The target was a PemK/MazF family toxin from a type II toxin-antitoxin system of Bacillales. The binding site spanned its C-terminal helix, neighbouring strands and adjoining loops, and the binder was a nanobody.

Target sequence: MKPGEIYDLYFPFKTPIKPGQEMGKIRPALILAVSSSGTALALSLKITGTGPTSEYPYRIPIFFWRDANLDKPSYVELDTEMPIRIISRQYPRGELKPADFNNVLKEYRKYKLG

Starting nanobody: DVQLVESGGGLVQPGGSLRLSCAASGFPSDFHTLGWFRQAPGKEREFIGAIVWYIGETYYADSEQGRFTISRDNSKNTLYLQMNSLRPEDTAVYYCAKTARRGRIKKSPSAYAYWGQGTLVTVSS

All structures and binding effects were predicted by computation, and none was measured. Residues were numbered sequentially along each chain, without an antibody numbering scheme. Each mutant was made from, and compared with, the best design up to that point, termed the parent sequence.

## Mutant 1: Ile105Tyr

With Ile105Tyr in place, the binder was predicted to underperform the parent sequence. Ile105, in CDR3, had rested against target Lys112 and shared a backbone-to-backbone hydrogen bond with it. The mutant could not be placed reliably, so disturbance of this pairing by the larger ring remained an inference.

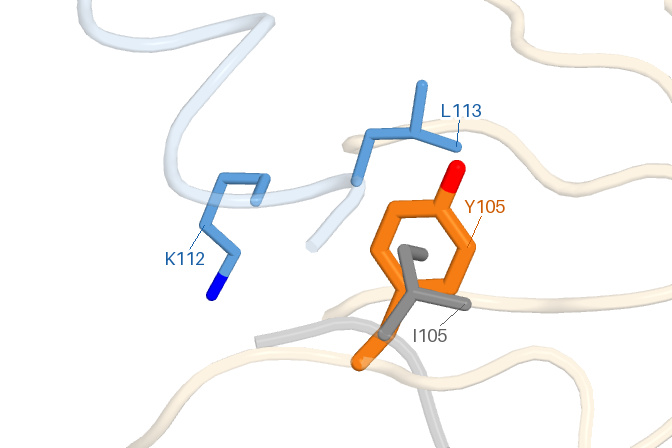
Ile105Tyr beside target Lys112 and Leu113, with the old side chain in gray, the new one in orange and target residues in blue. These views use one predicted model apiece and draw its polar contacts as dashes; the discussion ignores those that don't recur across predictions.

## Mutant 2: Asp30Leu

After Asp30Leu, the binder was expected to hold the target more loosely than the parent sequence did. Asp30, in CDR1, had hydrogen-bonded to target loop residues Ser35 and Ser37. A leucine side chain cannot form such bonds, which may explain the result, although the mutant's binding geometry was uncertain.

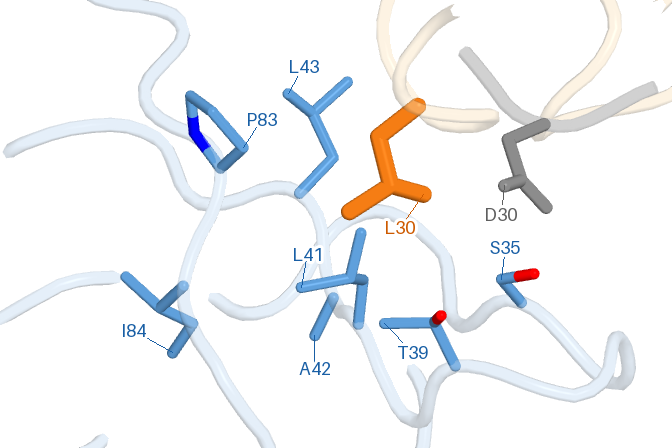
Asp30Leu with target Ser35, Thr39, Leu41, Leu43 and Pro83.

## Mutant 3: Arg104Val

As long as Arg104Val was included, the binder was predicted to trail the parent sequence. Arg104, in CDR3, had hydrogen-bonded to target Tyr58 and to the backbone of Tyr111 and Gly114, also lying against the latter two. No dependable complex emerged, but short, nonpolar valine was unlikely to preserve this network.

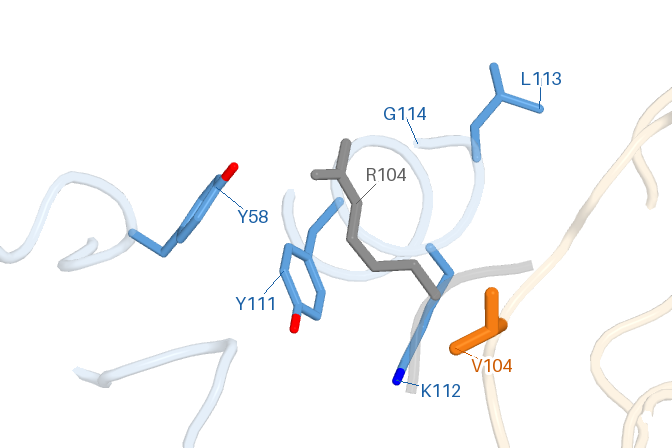
Arg104Val with target Tyr58 and Tyr111 through Gly114.

## Mutant 4: Arg104Tyr

In the Arg104Tyr mutant, the computed interaction with the target was weakened. Tyrosine replaced a flexible cation with a rigid, neutral ring that may have fitted poorly beside the target's C terminus. The model was too uncertain to assign new contacts.

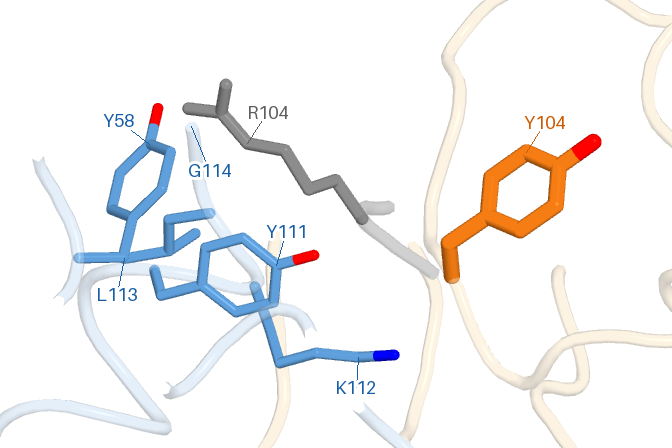
Arg104Tyr laid onto the earlier design's pose, with target Tyr58 and Tyr111 through Gly114.

## Mutant 5: Arg104Trp

The prediction for Arg104Trp was a probably worse binder than the parent sequence. As with tyrosine, no trustworthy placement was obtained. The bulky indole was presumably a poor substitute for arginine near target Tyr58 and Tyr111.

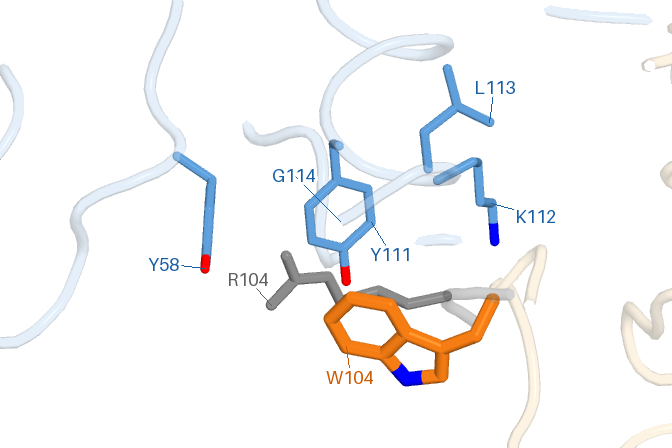
Arg104Trp with target Tyr58 and Tyr111 through Gly114.

## Mutant 6: Phe31Trp

With Phe31Trp in place, predicted binding fell below that of the parent sequence. Phe31, in CDR1, had covered a largely hydrophobic target patch formed by Ala33, Val34, Ser35, Leu41, Ala42 and Leu43. Tryptophan may have been too large for this surface, though its own contacts could not be established.

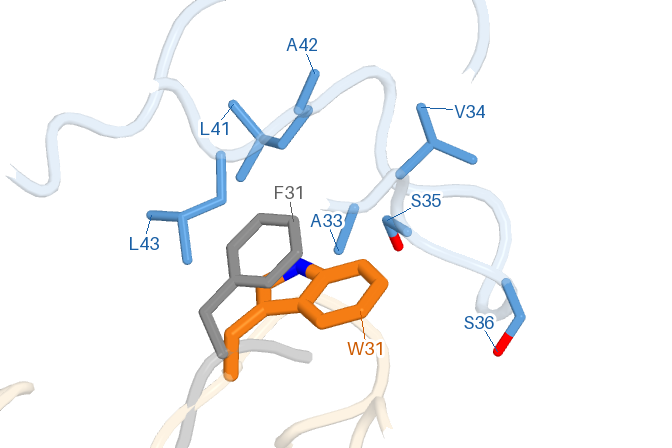
Phe31Trp laid onto the earlier design's pose, with target Ala33 through Ser36 and Leu41 through Leu43.

## Mutant 7: Val52Asp

After Val52Asp, the binder's modelled hold on the target was looser than that of the parent sequence. Val52, in CDR2, had leaned on target helix residue Lys112. Despite its complementary charge, aspartate yielded no reliable complex, perhaps because this position needed nonpolar contact with the lysine's hydrocarbon stem.

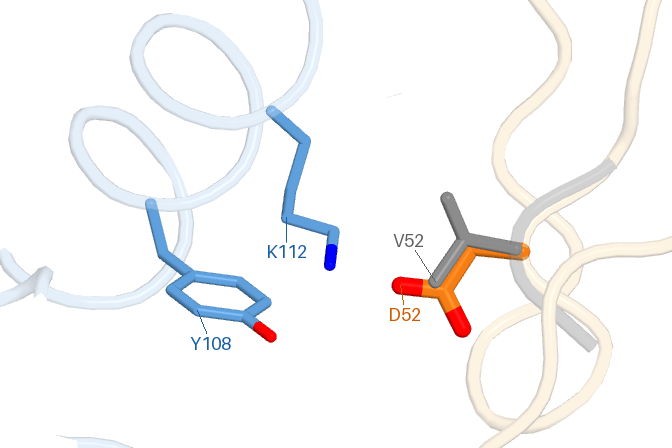
Val52Asp laid onto the earlier design's pose, with target Tyr108 and Lys112.

## Mutant 8: Val52Tyr

A binder carrying Val52Tyr was expected to underperform the parent sequence. Its position on the target was unresolved. Together with the aspartate result, this suggested that the space beside target Lys112 suited a compact, nonpolar side chain.

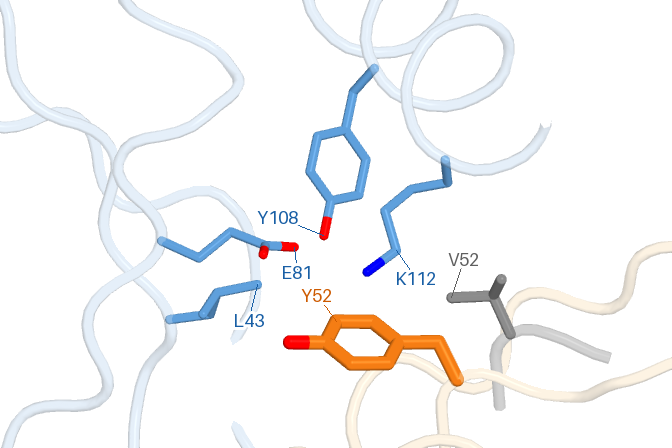
Val52Tyr with target Leu43, Glu81, Tyr108 and Lys112.

## Mutant 9: Arg102Leu

In the Arg102Leu mutant, the predicted interaction was greatly strengthened. Arg102, in CDR3, had touched only target Pro83, whereas leucine lay against both Glu81 and Pro83. Closer packing without the cost of burying a charge plausibly outweighed the loss of two hydrogen bonds, from binder Asp30 to target Ser37 and from binder Tyr54 to target Glu81. The edit entered the parent sequence.

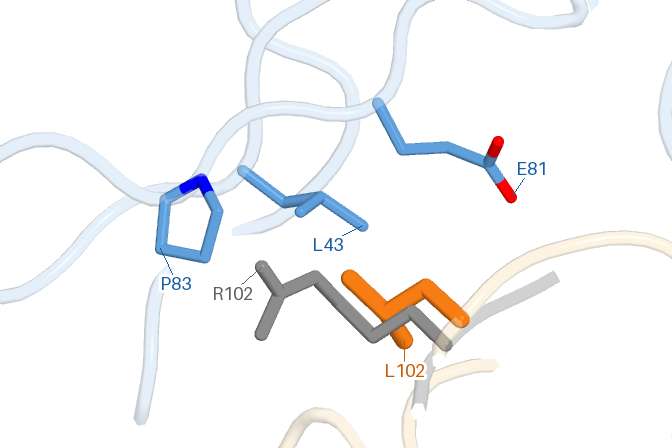
Arg102Leu with target Leu43, Glu81 and Pro83.

## Mutant 10: Glu57Trp

With Glu57Trp in place, the binder was predicted to outperform the parent sequence by a wide margin. This CDR2 position gave up its salt bridge to target Arg109, but tryptophan lay against both Arg109 and Tyr108. Broad coverage of the helix was probably worth more than the ion pair.

Elsewhere, binder Asp30 regained its bond to target Ser37, binder Tyr54 no longer packed against target Tyr108, and binder Tyr59 lost its bond to the backbone of target Arg109. The parent sequence became Glu57Trp+Arg102Leu.

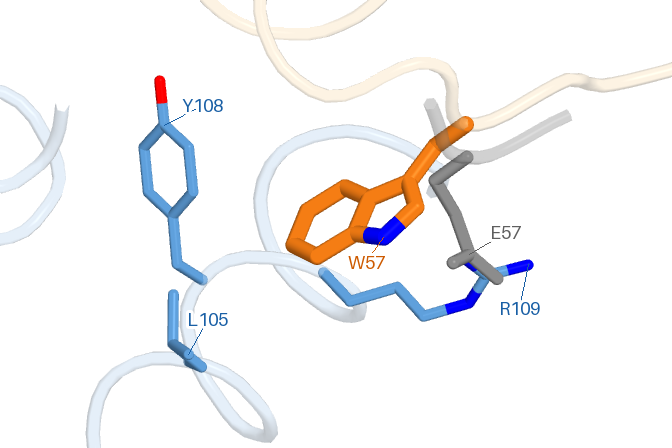
Glu57Trp with target Leu105, Tyr108 and Arg109.

## Mutant 11: Arg104Tyr

After Arg104Tyr, the binder was predicted to hold the target far more loosely than the updated parent sequence did. Tyrosine hydrogen-bonded to target Tyr111 and packed against it and Lys112, but lacked arginine's links to Tyr58 and Gly114.

Binder Val52 and Tyr54 also lost interactions with target Lys112, as did binder Leu102 with target Pro83. Accommodating the ring apparently shifted the interface, and new packing by binder Tyr54, Trp57 and Tyr59 did not compensate.

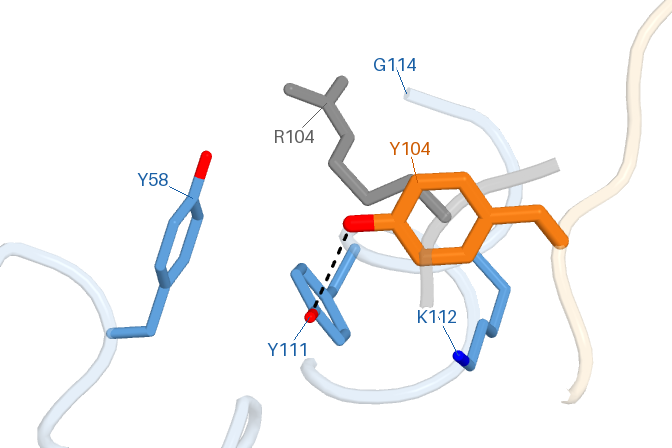
Arg104Tyr with target Tyr58, Tyr111, Lys112 and Gly114.

## Mutant 12: Arg104Pro

With Arg104Pro included, the binder was expected to track the parent sequence closely. Proline kept only the packing against target Tyr111, implying that arginine's hydrogen bonds were dispensable in this background. Their loss alone therefore might not explain the valine result, obtained in the starting design. Arg104 was retained.

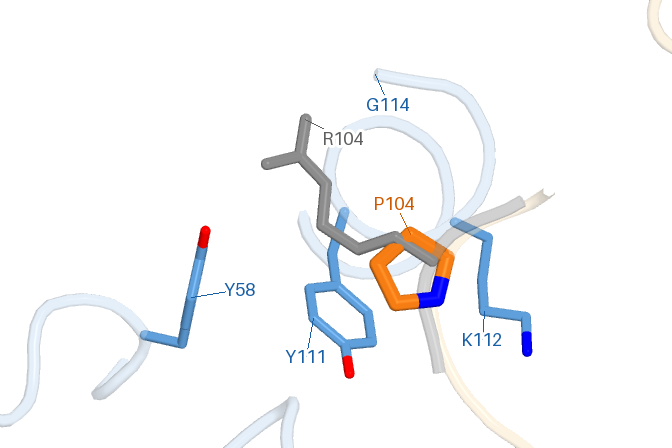
Arg104Pro with target Tyr58, Tyr111, Lys112 and Gly114.

## Mutant 13: Leu102Ser

In the Leu102Ser mutant, the computed interaction was greatly weakened. Serine only grazed target Glu81 and no longer reached Pro83, supporting a need for nonpolar bulk here. Binder Asp30 also lost bonds to target Ser36 and Ser37. New contacts from binder Trp57 to target Leu105 and from the binder Thr58 backbone to target Arg109 did not make up the difference, and leucine was kept.

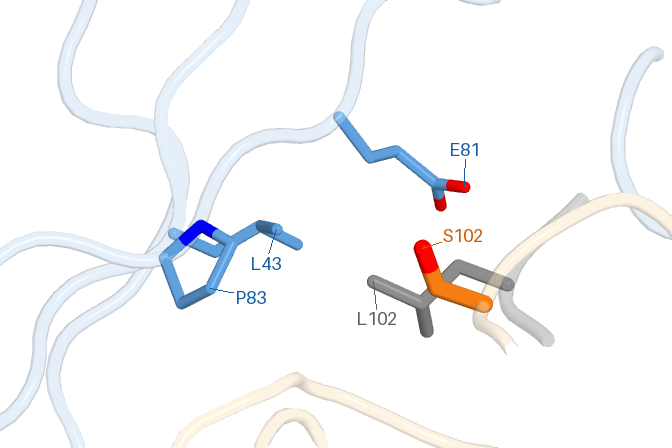
Leu102Ser with target Leu43, Glu81 and Pro83.

## Mutant 14: Ile55Phe

Ile55Phe was computed to give a probably better binder than the parent sequence. Ile55, in CDR2, had contacted only target Tyr108, while phenylalanine also reached Leu32 and Leu105, apparently bridging a hydrophobic surface between strand and helix.

Binder Tyr54 gained packing against target Ala33 and Val34 and a hydrogen bond to the Val34 backbone. Binder Asp30 lost the same bonds as in the preceding mutant, suggesting that they had not been decisive there. The edit was carried forward.

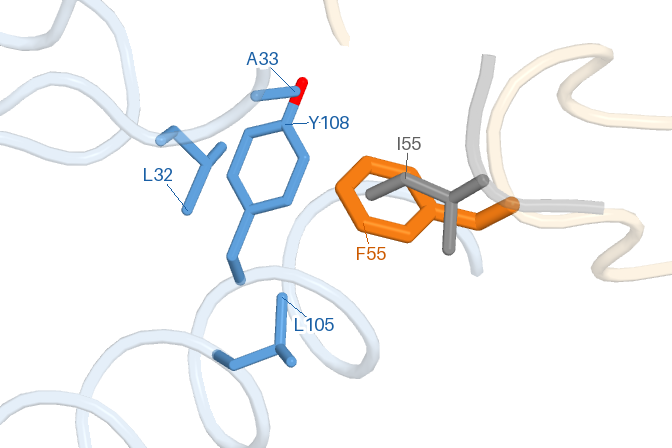
Ile55Phe with target Leu32, Ala33, Leu105 and Tyr108.

## Mutant 15: Asp30Asn

With Asp30Asn in place, the binder matched the parent sequence in predicted binding. Asparagine kept the hydrogen bond to target Ser35, though not the packing. Set beside the earlier leucine result, this suggested that hydrogen bonding mattered more than charge. Asp30 was retained.

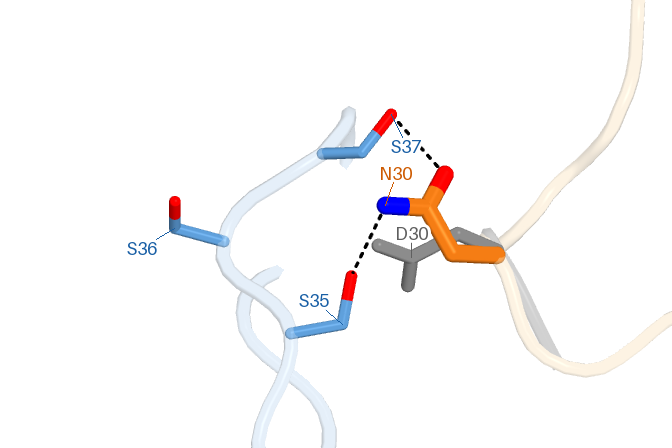
Asp30Asn with target Ser35, Ser36 and Ser37.

## Mutant 16: Arg104Pro

After Arg104Pro, the binder was expected to hold the target about as tightly as the parent sequence, which now carried Phe55. Proline again preserved packing against target Tyr111 and lost the bond to Tyr58, while binder Asp30 gained a bond to the backbone of target Ser36. The Tyr58 bond seemed to add little, and the edit was not adopted.

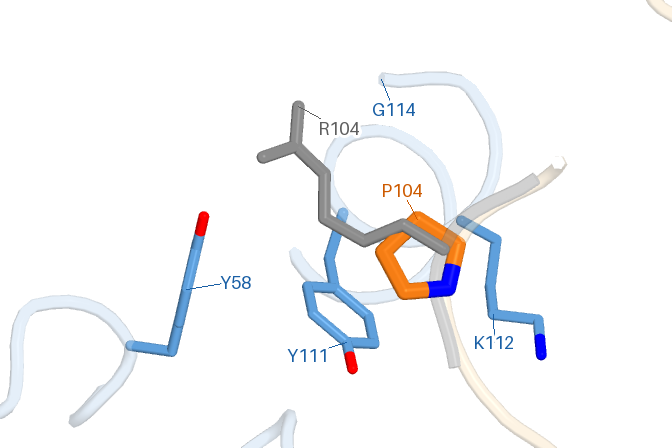
Arg104Pro with target Tyr58, Tyr111, Lys112 and Gly114.

## Mutant 17: Arg104Gln

In the Arg104Gln mutant, the predicted interaction was preserved. Glutamine stayed against target Tyr111 and bonded to its backbone instead of to Tyr58, and binder Asp30 gained a bond to target Ser36. A positive charge thus appeared unnecessary here, and the parent sequence was left unchanged.

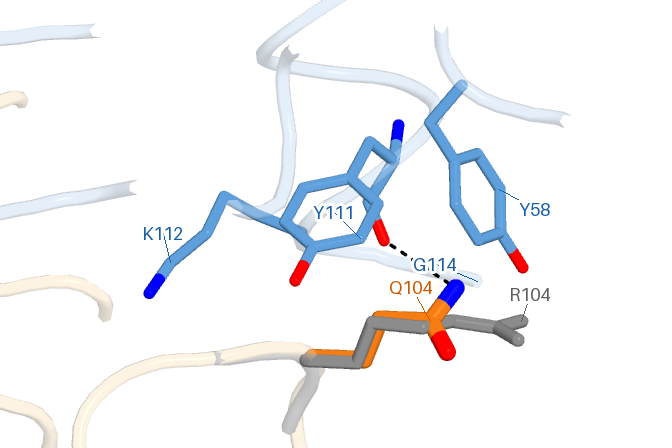
Arg104Gln with target Tyr58, Tyr111, Lys112 and Gly114.

## Final design and target preferences

The best design was Ile55Phe+Glu57Trp+Arg102Leu, which had a confidently modelled interface and was predicted to bind far better than the starting nanobody.

Final sequence: DVQLVESGGGLVQPGGSLRLSCAASGFPSDFHTLGWFRQAPGKEREFIGAIVWYFGWTYYADSEQGRFTISRDNSKNTLYLQMNSLRPEDTAVYYCAKTARLGRIKKSPSAYAYWGQGTLVTVSS

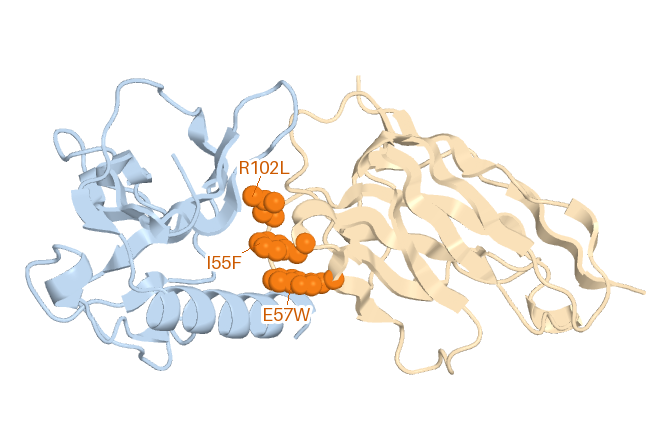
The final complex, with the target in pale blue, the binder in pale orange and the Ile55Phe+Glu57Trp+Arg102Leu side chains as orange spheres.

The predictions favored hydrophobic side chains sized to each part of the site. Aromatic rings suited three binder positions: Phe31 on the target strands around Ala33 and Leu43, Phe55 between target Leu32 and the helix, and Trp57 along target Leu105, Tyr108, Arg109, Lys112 and Leu113. Aliphatic residues were preferred at binder position 102, with leucine against target Glu81 and Pro83, and at positions 52 and 105, with valine and isoleucine near target Lys112.

Hydrogen bonds accompanied this packing, from binder Tyr54 to the target Val34 backbone, from the binder Gly103 backbone to target Glu81 and Lys112, and between the backbones of binder Ile105 and target Lys112. Binder position 30 favored a small polar partner for target Ser35, and position 104 accepted arginine, glutamine or proline against target Tyr111 in the improved designs.

In the backgrounds tested, the predictions argued against aromatic rings at binder positions 52, 104 and 105, tryptophan at 31, leucine at 30, aspartate at 52, valine at 104, and serine or arginine at 102.